User: The target is a universal stress protein from Cognatishimia.

Target sequence: MYAHILMPVSLDEGADLAPKLAVARQLAGEDARVTLLHVMGNIPEYASSYLPHGYQDETRAQIESALTEIGGSLSNVEGVVLNGKPVQVIPDFARSKDVDCVILSVSPESRRELKSVETIAQLLRQLNCAVHILR

Starting nanobody, numbered sequentially: QVQLVETGGGLVQPGGSLRLSCTASGFIFKVYDMTWYRQAPGKQRELVAVIFPLRNITNYTDSVRGRFTISRDNTKNMVYLQMNSLKPEDTAVYYCNVDDYDSWGQGTQVTVSS

The two are predicted to dock like this:
Amino acid sequence: MYAHILMPVSLDEGADLAPKLAVARQLAGEDARVTLLHVMGNIPEYASSYLPHGYQDETRAQIESALTEIGGSLSNVEGVVLNGKPVQVIPDFARSKDVDCVILSVSPESRRELKSVETIAQLLRQLNCAVHILR
Amino acid sequence: QVQLVETGGGLVQPGGSLRLSCTASGFIFKVYDMTWYRQAPGKQRELVAVIFPLRNITNYTDSVRGRFTISRDNTKNMVYLQMNSLKPEDTAVYYCNVDDYDSWGQGTQVTVSS
């Protein structure tokens, strides 16, 4: 079906990731790639001056490993962490990596930016590929 | 849903000790900064301690440095605050938090009084 599925995730979606992974499995072609993408925001104020050089790269690697582990039931999954804002990072990633399907969630009760109707609407205007939205 | 439950507060005499616990669920615990904050009546909530997910790097507000120790157990999804040499000014409701998340639990009351 699709060759490269992008699944942006908030790290507070632990138990809720299973439905998204099931959808990814159903939409994936035989050799499809599935990318679990976490977009990291700004460094919290309490951390900015205390951390050693290279700490952020190590943190990114740990998160990427955790995402890959969570998606490990898929045969061709990769966890990726990028810094920035979801409305910029997600379309840029989809374009540069030839993503042909993005799986998004919306939740009216969530305060996470990625699940907000406003963010989803902005992403829909910018994405040039198929979009699957779970409610 | 992120859920954070604080326990271990109580009434203690000056110079005493308490150990606070925070049970965390609903997120990938091992990759997040965990923090303790406190709020005395009529005051703003203030950072007490932070523990980062890698290398057990920690930091403390000056007023508790050397007296309080933050630690974490990634296998049990718990964070702890060992509070020694308690002073009346440590009296507050203590909250744990994750990565500056903007939702707070009930907290646990610590009262240091003669």

All outcomes here are predictions drawn from modeled target–binder complexes, and neither structures nor binding are measured.

What does P53I/Y101R do to the nanobody?

Advisor: Computed binding goes down. Binder position 53 is in CDR2 and 101 in CDR3, but the model cannot place the nanobody reliably before or after, so contacts offer no explanation. The start remains the running best.

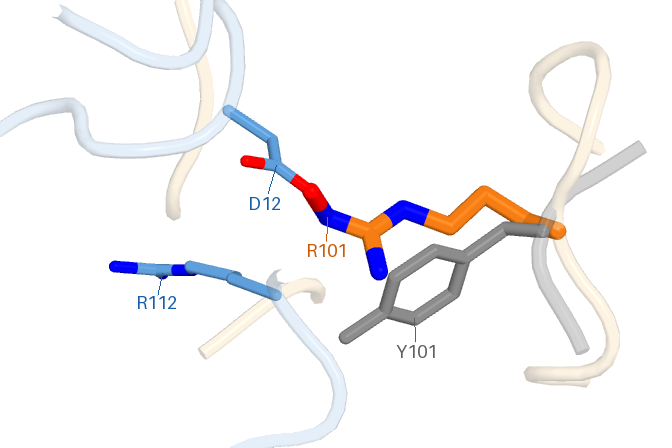
Y101R near target Asp12 and Arg112, with the old side chain gray, the new one orange and target residues blue. Dashes in these pictures mark polar contacts in a single prediction; some don't hold up in repeat predictions, and the text doesn't count them.

User: How about L54I/I57Y, both in CDR2?

Advisor: This design scores below the start and is dropped. Binder position 54 gets a side chain that branches nearer the backbone, and 57 gets an aromatic ring. The binding position stays uncertain, so the cause is unclear.

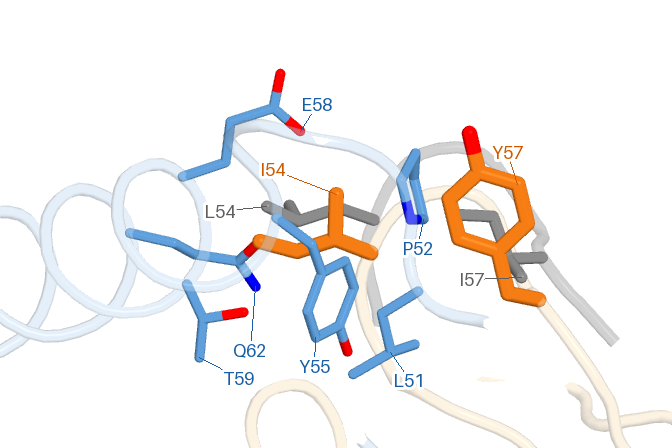
L54I/I57Y with target Leu51, Pro52, Tyr55, Glu58, Thr59 and Gln62.

User: And K30R/D99E?

Advisor: It is more likely to bind, by the model, and becomes the running best. A defined pose now appears. Binder Arg30 in CDR1 forms a salt bridge with Glu69 on a target helix, while binder Glu99 in CDR3 only grazes target Tyr46. Both changes keep their charge and add reach. The salt bridge is a plausible anchor, though neither change is tested alone.

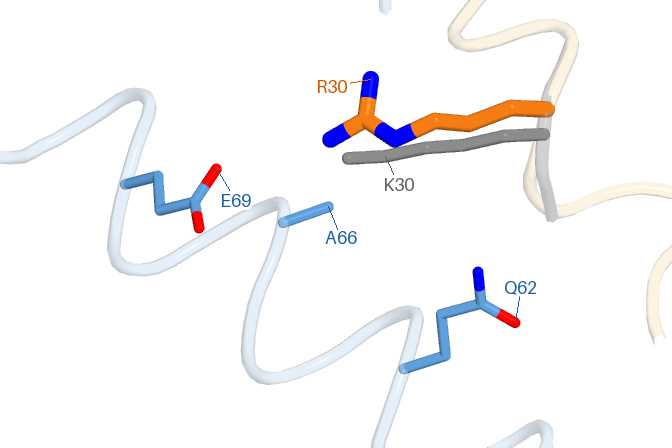
K30R with target Gln62, Ala66 and Glu69.

User: What happens with V98I/D102H in CDR3?

Advisor: The pair is predicted to be harmful and is not kept. Binder Val98 rests against target Leu11, and binder Asp102 against target Arg111, but after the changes there is no reliable pose. Extra bulk at 98 or the loss of a negative charge beside an arginine could be responsible.

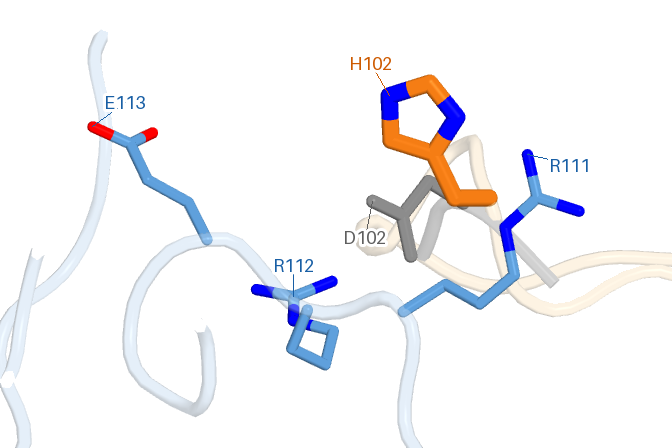
D102H laid onto the earlier pose, with target Arg111, Arg112 and Glu113.

User: What about I28L/T58D?

Advisor: Computed binding falls, so the running best stands. Binder Ile28 in CDR1 nestles against target Gly14, Ala66 and Ile70, and binder Thr58 in CDR2 has a backbone hydrogen bond to target Tyr50. With the changes, the placement becomes uncertain. Leucine may fit that nonpolar patch less well, but the added charge at 58 could also matter.

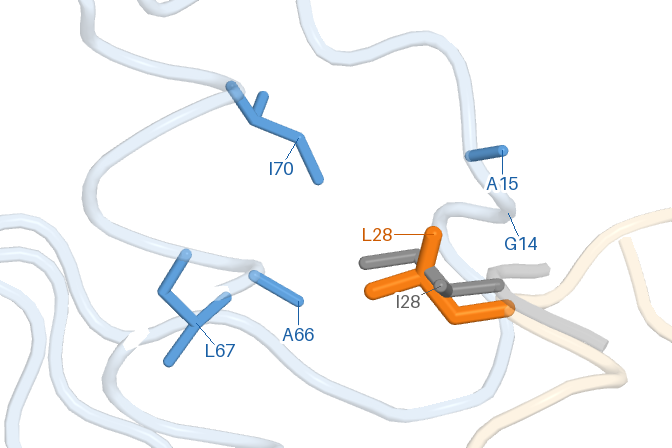
I28L with target Gly14, Ala15, Ala66, Leu67 and Ile70.

User: How does Y32R/N56G fare?

Advisor: It scores above the running best and replaces it. In CDR1, binder Tyr32 lies against target Leu11 and His38. Arg32 keeps the Leu11 contact and adds a salt bridge to target Asp12, which suits a long side chain with a charged tip. Nearby, binder Ile28 gains packing and a backbone-to-backbone hydrogen bond with target Leu11. Binder position 56 in CDR2 has no lasting contact either way, so Arg32 is the likelier contributor.

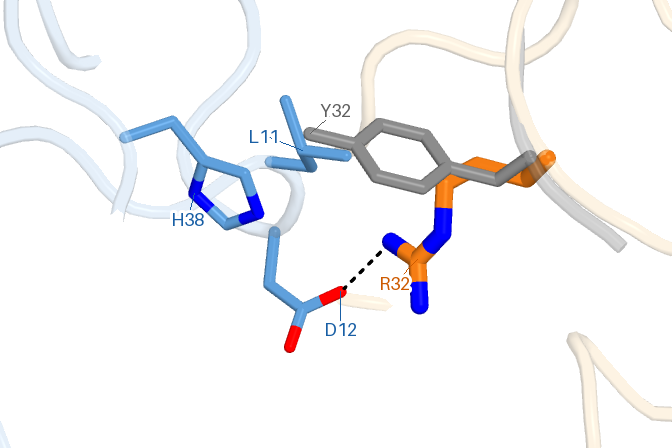
Y32R with target Leu11, Asp12 and His38.

User: What is the result of F27A/Y101H?

Advisor: It is computed to be unfavorable and is set aside. The pose shifts. In CDR1, binder Phe27 touches target Asp12, whereas Ala27 touches Ile70. Binder Tyr101 packs against and hydrogen-bonds to target Arg112, while His101 instead meets Leu11 and hydrogen-bonds to Asp12. Binder Ile28 loses its backbone bond to target Leu11 and its contact with Ile70, which may outweigh the new interactions.

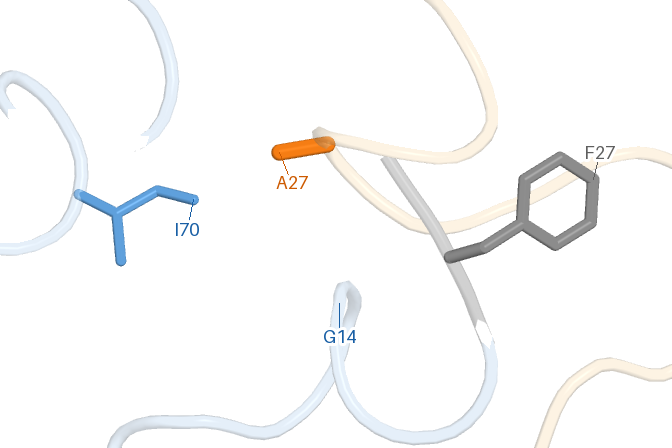
F27A with target Gly14 and Ile70, the old binder laid onto the new pose.

User: And P53I/L54V in CDR2?

Advisor: Computed binding goes up, making this the running best. Binder Pro53 only brushes target Tyr55, but Ile53 packs against target Thr59 and Gln62 and makes a backbone hydrogen bond to Gln62. Binder Val54 keeps leucine's contacts with target Tyr55, Glu58 and Thr59, giving up Gln62 and a backbone bond to Tyr55. Binder Asp33 and Phe52 also gain contacts with target Tyr55, suggesting a better seat along this helix. P53I also appears in the first design, which scores lower, so its value may depend on its surroundings.

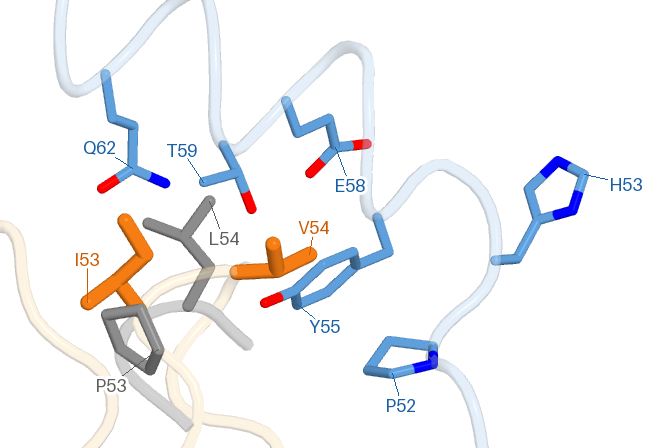
P53I/L54V with target Pro52, His53, Tyr55, Glu58, Thr59 and Gln62.

User: What does F27M/Y101M do?

Advisor: The pair is predicted to be helpful and is carried forward. Binder Phe27 packs against target Asp12, while Met27 just skims Leu11, Asp12 and Gly14. Binder Tyr101 by now only grazes target Asp12 and Arg112, and Met101 only Asp12. Two rings give way to flexible side chains, but these faint contacts do not explain the gain.

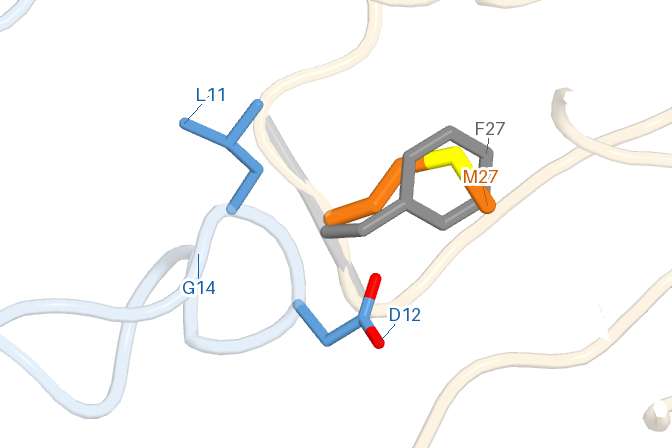
F27M with target Leu11, Asp12 and Gly14.

User: How about R30K/V54L?

Advisor: This design is far less likely to bind, by the model, and is discarded. Binder Arg30 lies on target Ala66 and pairs with Glu69, while binder Val54 touches target Pro52, Tyr55 and Glu58. Restoring both starting residues leaves no dependable pose. Leu54 is present in earlier well-defined complexes, so suspicion falls on Lys30, whose shorter reach and smaller charged group may hold target Glu69 less well.

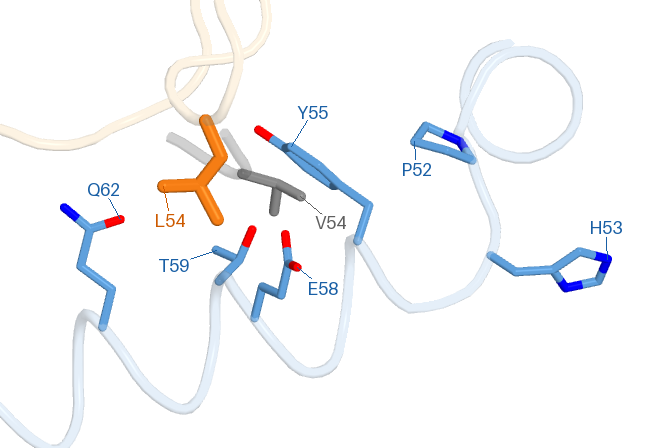
V54L with target Pro52, His53, Tyr55, Glu58, Thr59 and Gln62.

User: What comes of R32F/V50I?

Advisor: Computed binding drops sharply, and the running best stays. Binder Phe32 touches target Leu11 and Asp12, but cannot reproduce arginine's salt bridge to Asp12 or its hydrogen bond to the Leu11 backbone. In CDR2, binder Ile50 loses valine's contact with target Tyr46, and binder Thr35 and Leu47 lose that ring too. Two separate patches suffer, so either change could be costly.

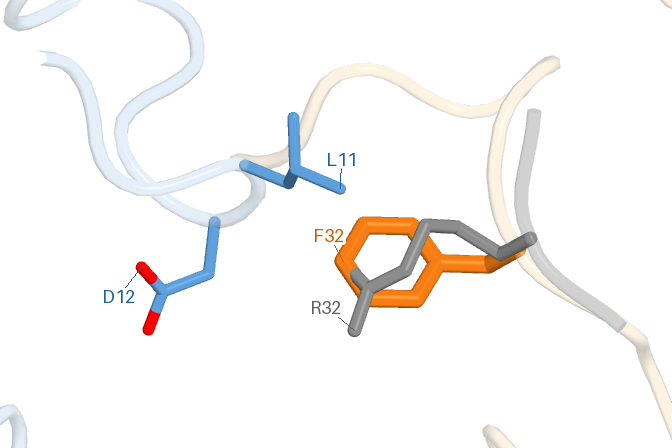
R32F with target Leu11 and Asp12.

User: And R55K/E99Y?

Advisor: It scores far below the running best and is not kept. Binder Arg55 in CDR2 forms a salt bridge with target Glu58 and a hydrogen bond to the backbone of target His53. Lys55 sustains neither, so positive charge alone seems insufficient. Binder Glu99 now packs against target Tyr46, whereas Tyr99 finds no stable partner. The hydrogen bonds from binder Arg32 to target Leu11 and binder Ile53 to target Gln62 also disappear.

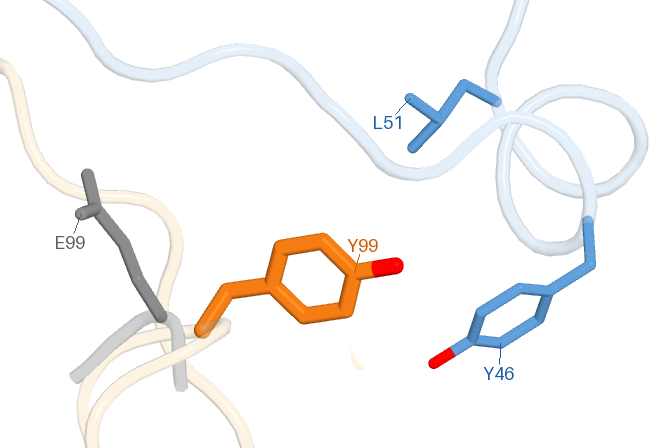
E99Y with target Tyr46 and Leu51.

User: What about V50A/I57V in CDR2?

Advisor: The pair is computed to be strongly unfavorable and is dropped. Binder Ala50 hardly reaches target Tyr46, which valine packs against. Binder Val57 keeps isoleucine's contact with target Pro52 but loses target Tyr50, as does binder Phe52. Trimming both side chains probably leaves these target rings poorly covered.

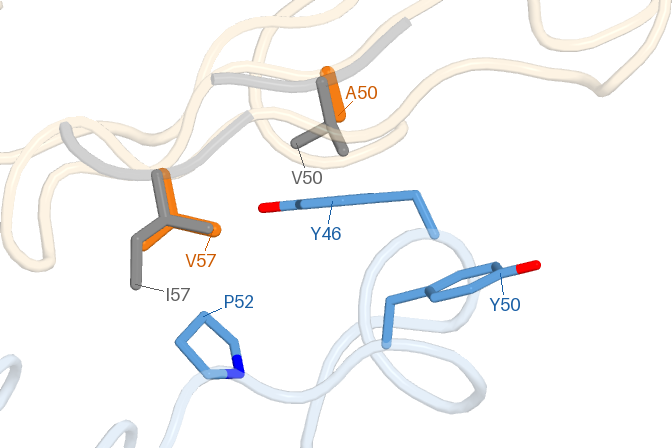
V50A/I57V with target Tyr46, Tyr50 and Pro52.

User: How does T35E/V54N turn out?

Advisor: It is predicted to be very harmful, so the running best holds. In CDR1, binder Glu35 replaces threonine's packing on target Tyr46 with a hydrogen bond, while binder Asp33 loses both its packing and its hydrogen bond there. Binder Asn54 gains hydrogen bonds with target Tyr55, Thr59 and Gln62, but loses valine's contacts with Pro52 and Glu58. Polar groups must shed water to enter an interface, and the new bonds may not repay that cost.

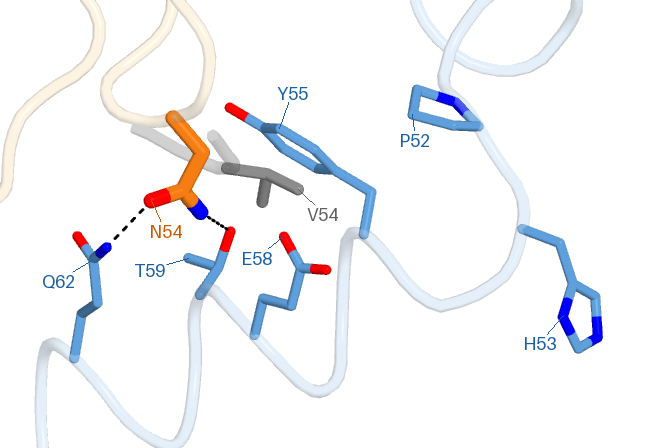
V54N with target Pro52, His53, Tyr55, Glu58, Thr59 and Gln62.

User: What happens with D33F/F52W?

Advisor: Computed binding goes down steeply, and the changes are not kept. Binder Asp33 in CDR1 hydrogen-bonds to target Tyr46 and Tyr55, while binder Phe52 in CDR2 sits among target Tyr46, Ala47, Tyr50, Pro52 and Tyr55. With the larger rings, the pose moves. Phe33 meets target Ile43, Pro44 and Ala47, and Trp52 meets target Ile43, Leu51 and Tyr55. Binder Arg30 also loses its salt bridge to target Glu69. The added bulk probably disrupts a close fit.

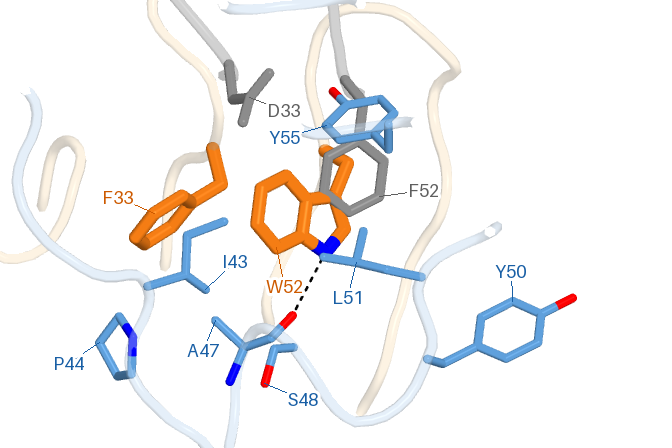
D33F/F52W with target Ile43, Pro44, Ala47, Ser48, Tyr50, Leu51 and Tyr55.

User: And I28V/F52V?

Advisor: By the model, it is much less likely to bind and is set aside. Binder Ile28 packs against target Leu11 and Ile70 and bonds to the Leu11 backbone, while binder Phe52 fills the tyrosine-rich patch. With valine at both, the model no longer settles on a pose, plausibly because too much nonpolar surface is removed.

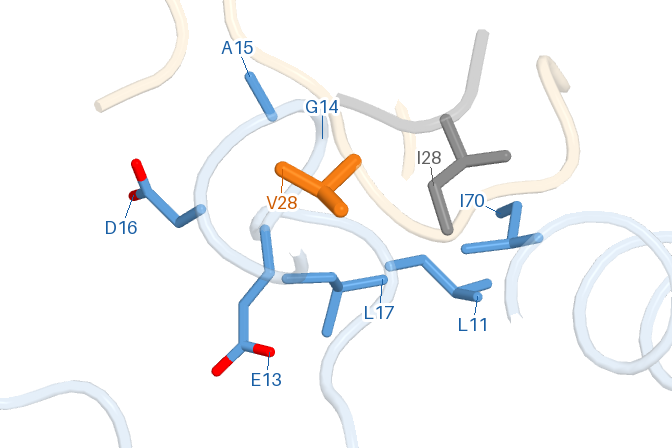
I28V laid onto the earlier pose, with target Leu11, Glu13, Gly14, Ala15, Asp16, Leu17 and Ile70.

User: Which design is best overall?

Advisor: The one reached with F27M/Y101M, which also carries K30R/D99E, Y32R/N56G and P53I/L54V. It scores far above the start and has a confidently predicted interface.

Final sequence: QVQLVETGGGLVQPGGSLRLSCTASGMIFRVRDMTWYRQAPGKQRELVAVIFIVRGITNYTDSVRGRFTISRDNTKNMVYLQMNSLKPEDTAVYYCNVEDMDSWGQGTQVTVSS

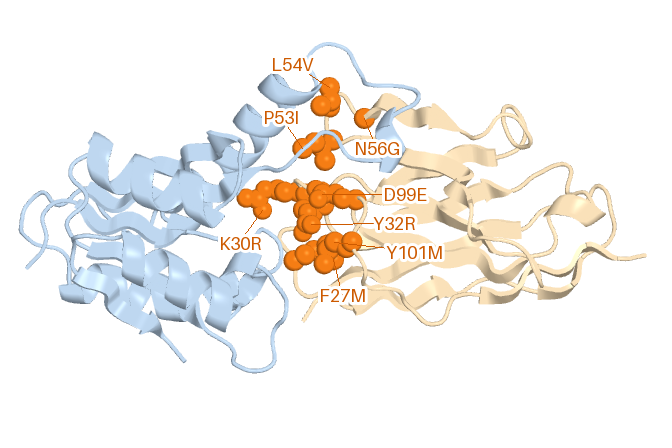
The final complex, with the target pale blue, the binder pale orange and side chains that differ from the start as orange spheres.

User: What does this target want from a binder?

Advisor: Changes come in pairs, so individual preferences are inferences. The predictions favor arginines at binder positions 30, 32 and 55, paired with target Glu69, Asp12 and Glu58 respectively. They favor binder Ile28 against target Leu11 and Ile70, with binder Val31 also on Leu11.

Around target Tyr46, Tyr50, Pro52 and Tyr55, they favor close nonpolar packing from binder Val50, Phe52, Val54 and Ile57, with Asp33 supplying hydrogen bonds and Thr35 and Glu99 flanking target Tyr46. Binder Ile53 extends the contact to target Thr59 and Gln62.

The predictions argue against lysine at binder position 30 or 55, an aromatic ring at 32, 33 or 99, resizing 28, 50, 52 or 57, and trading the packing at 35 and 54 for extra hydrogen bonds.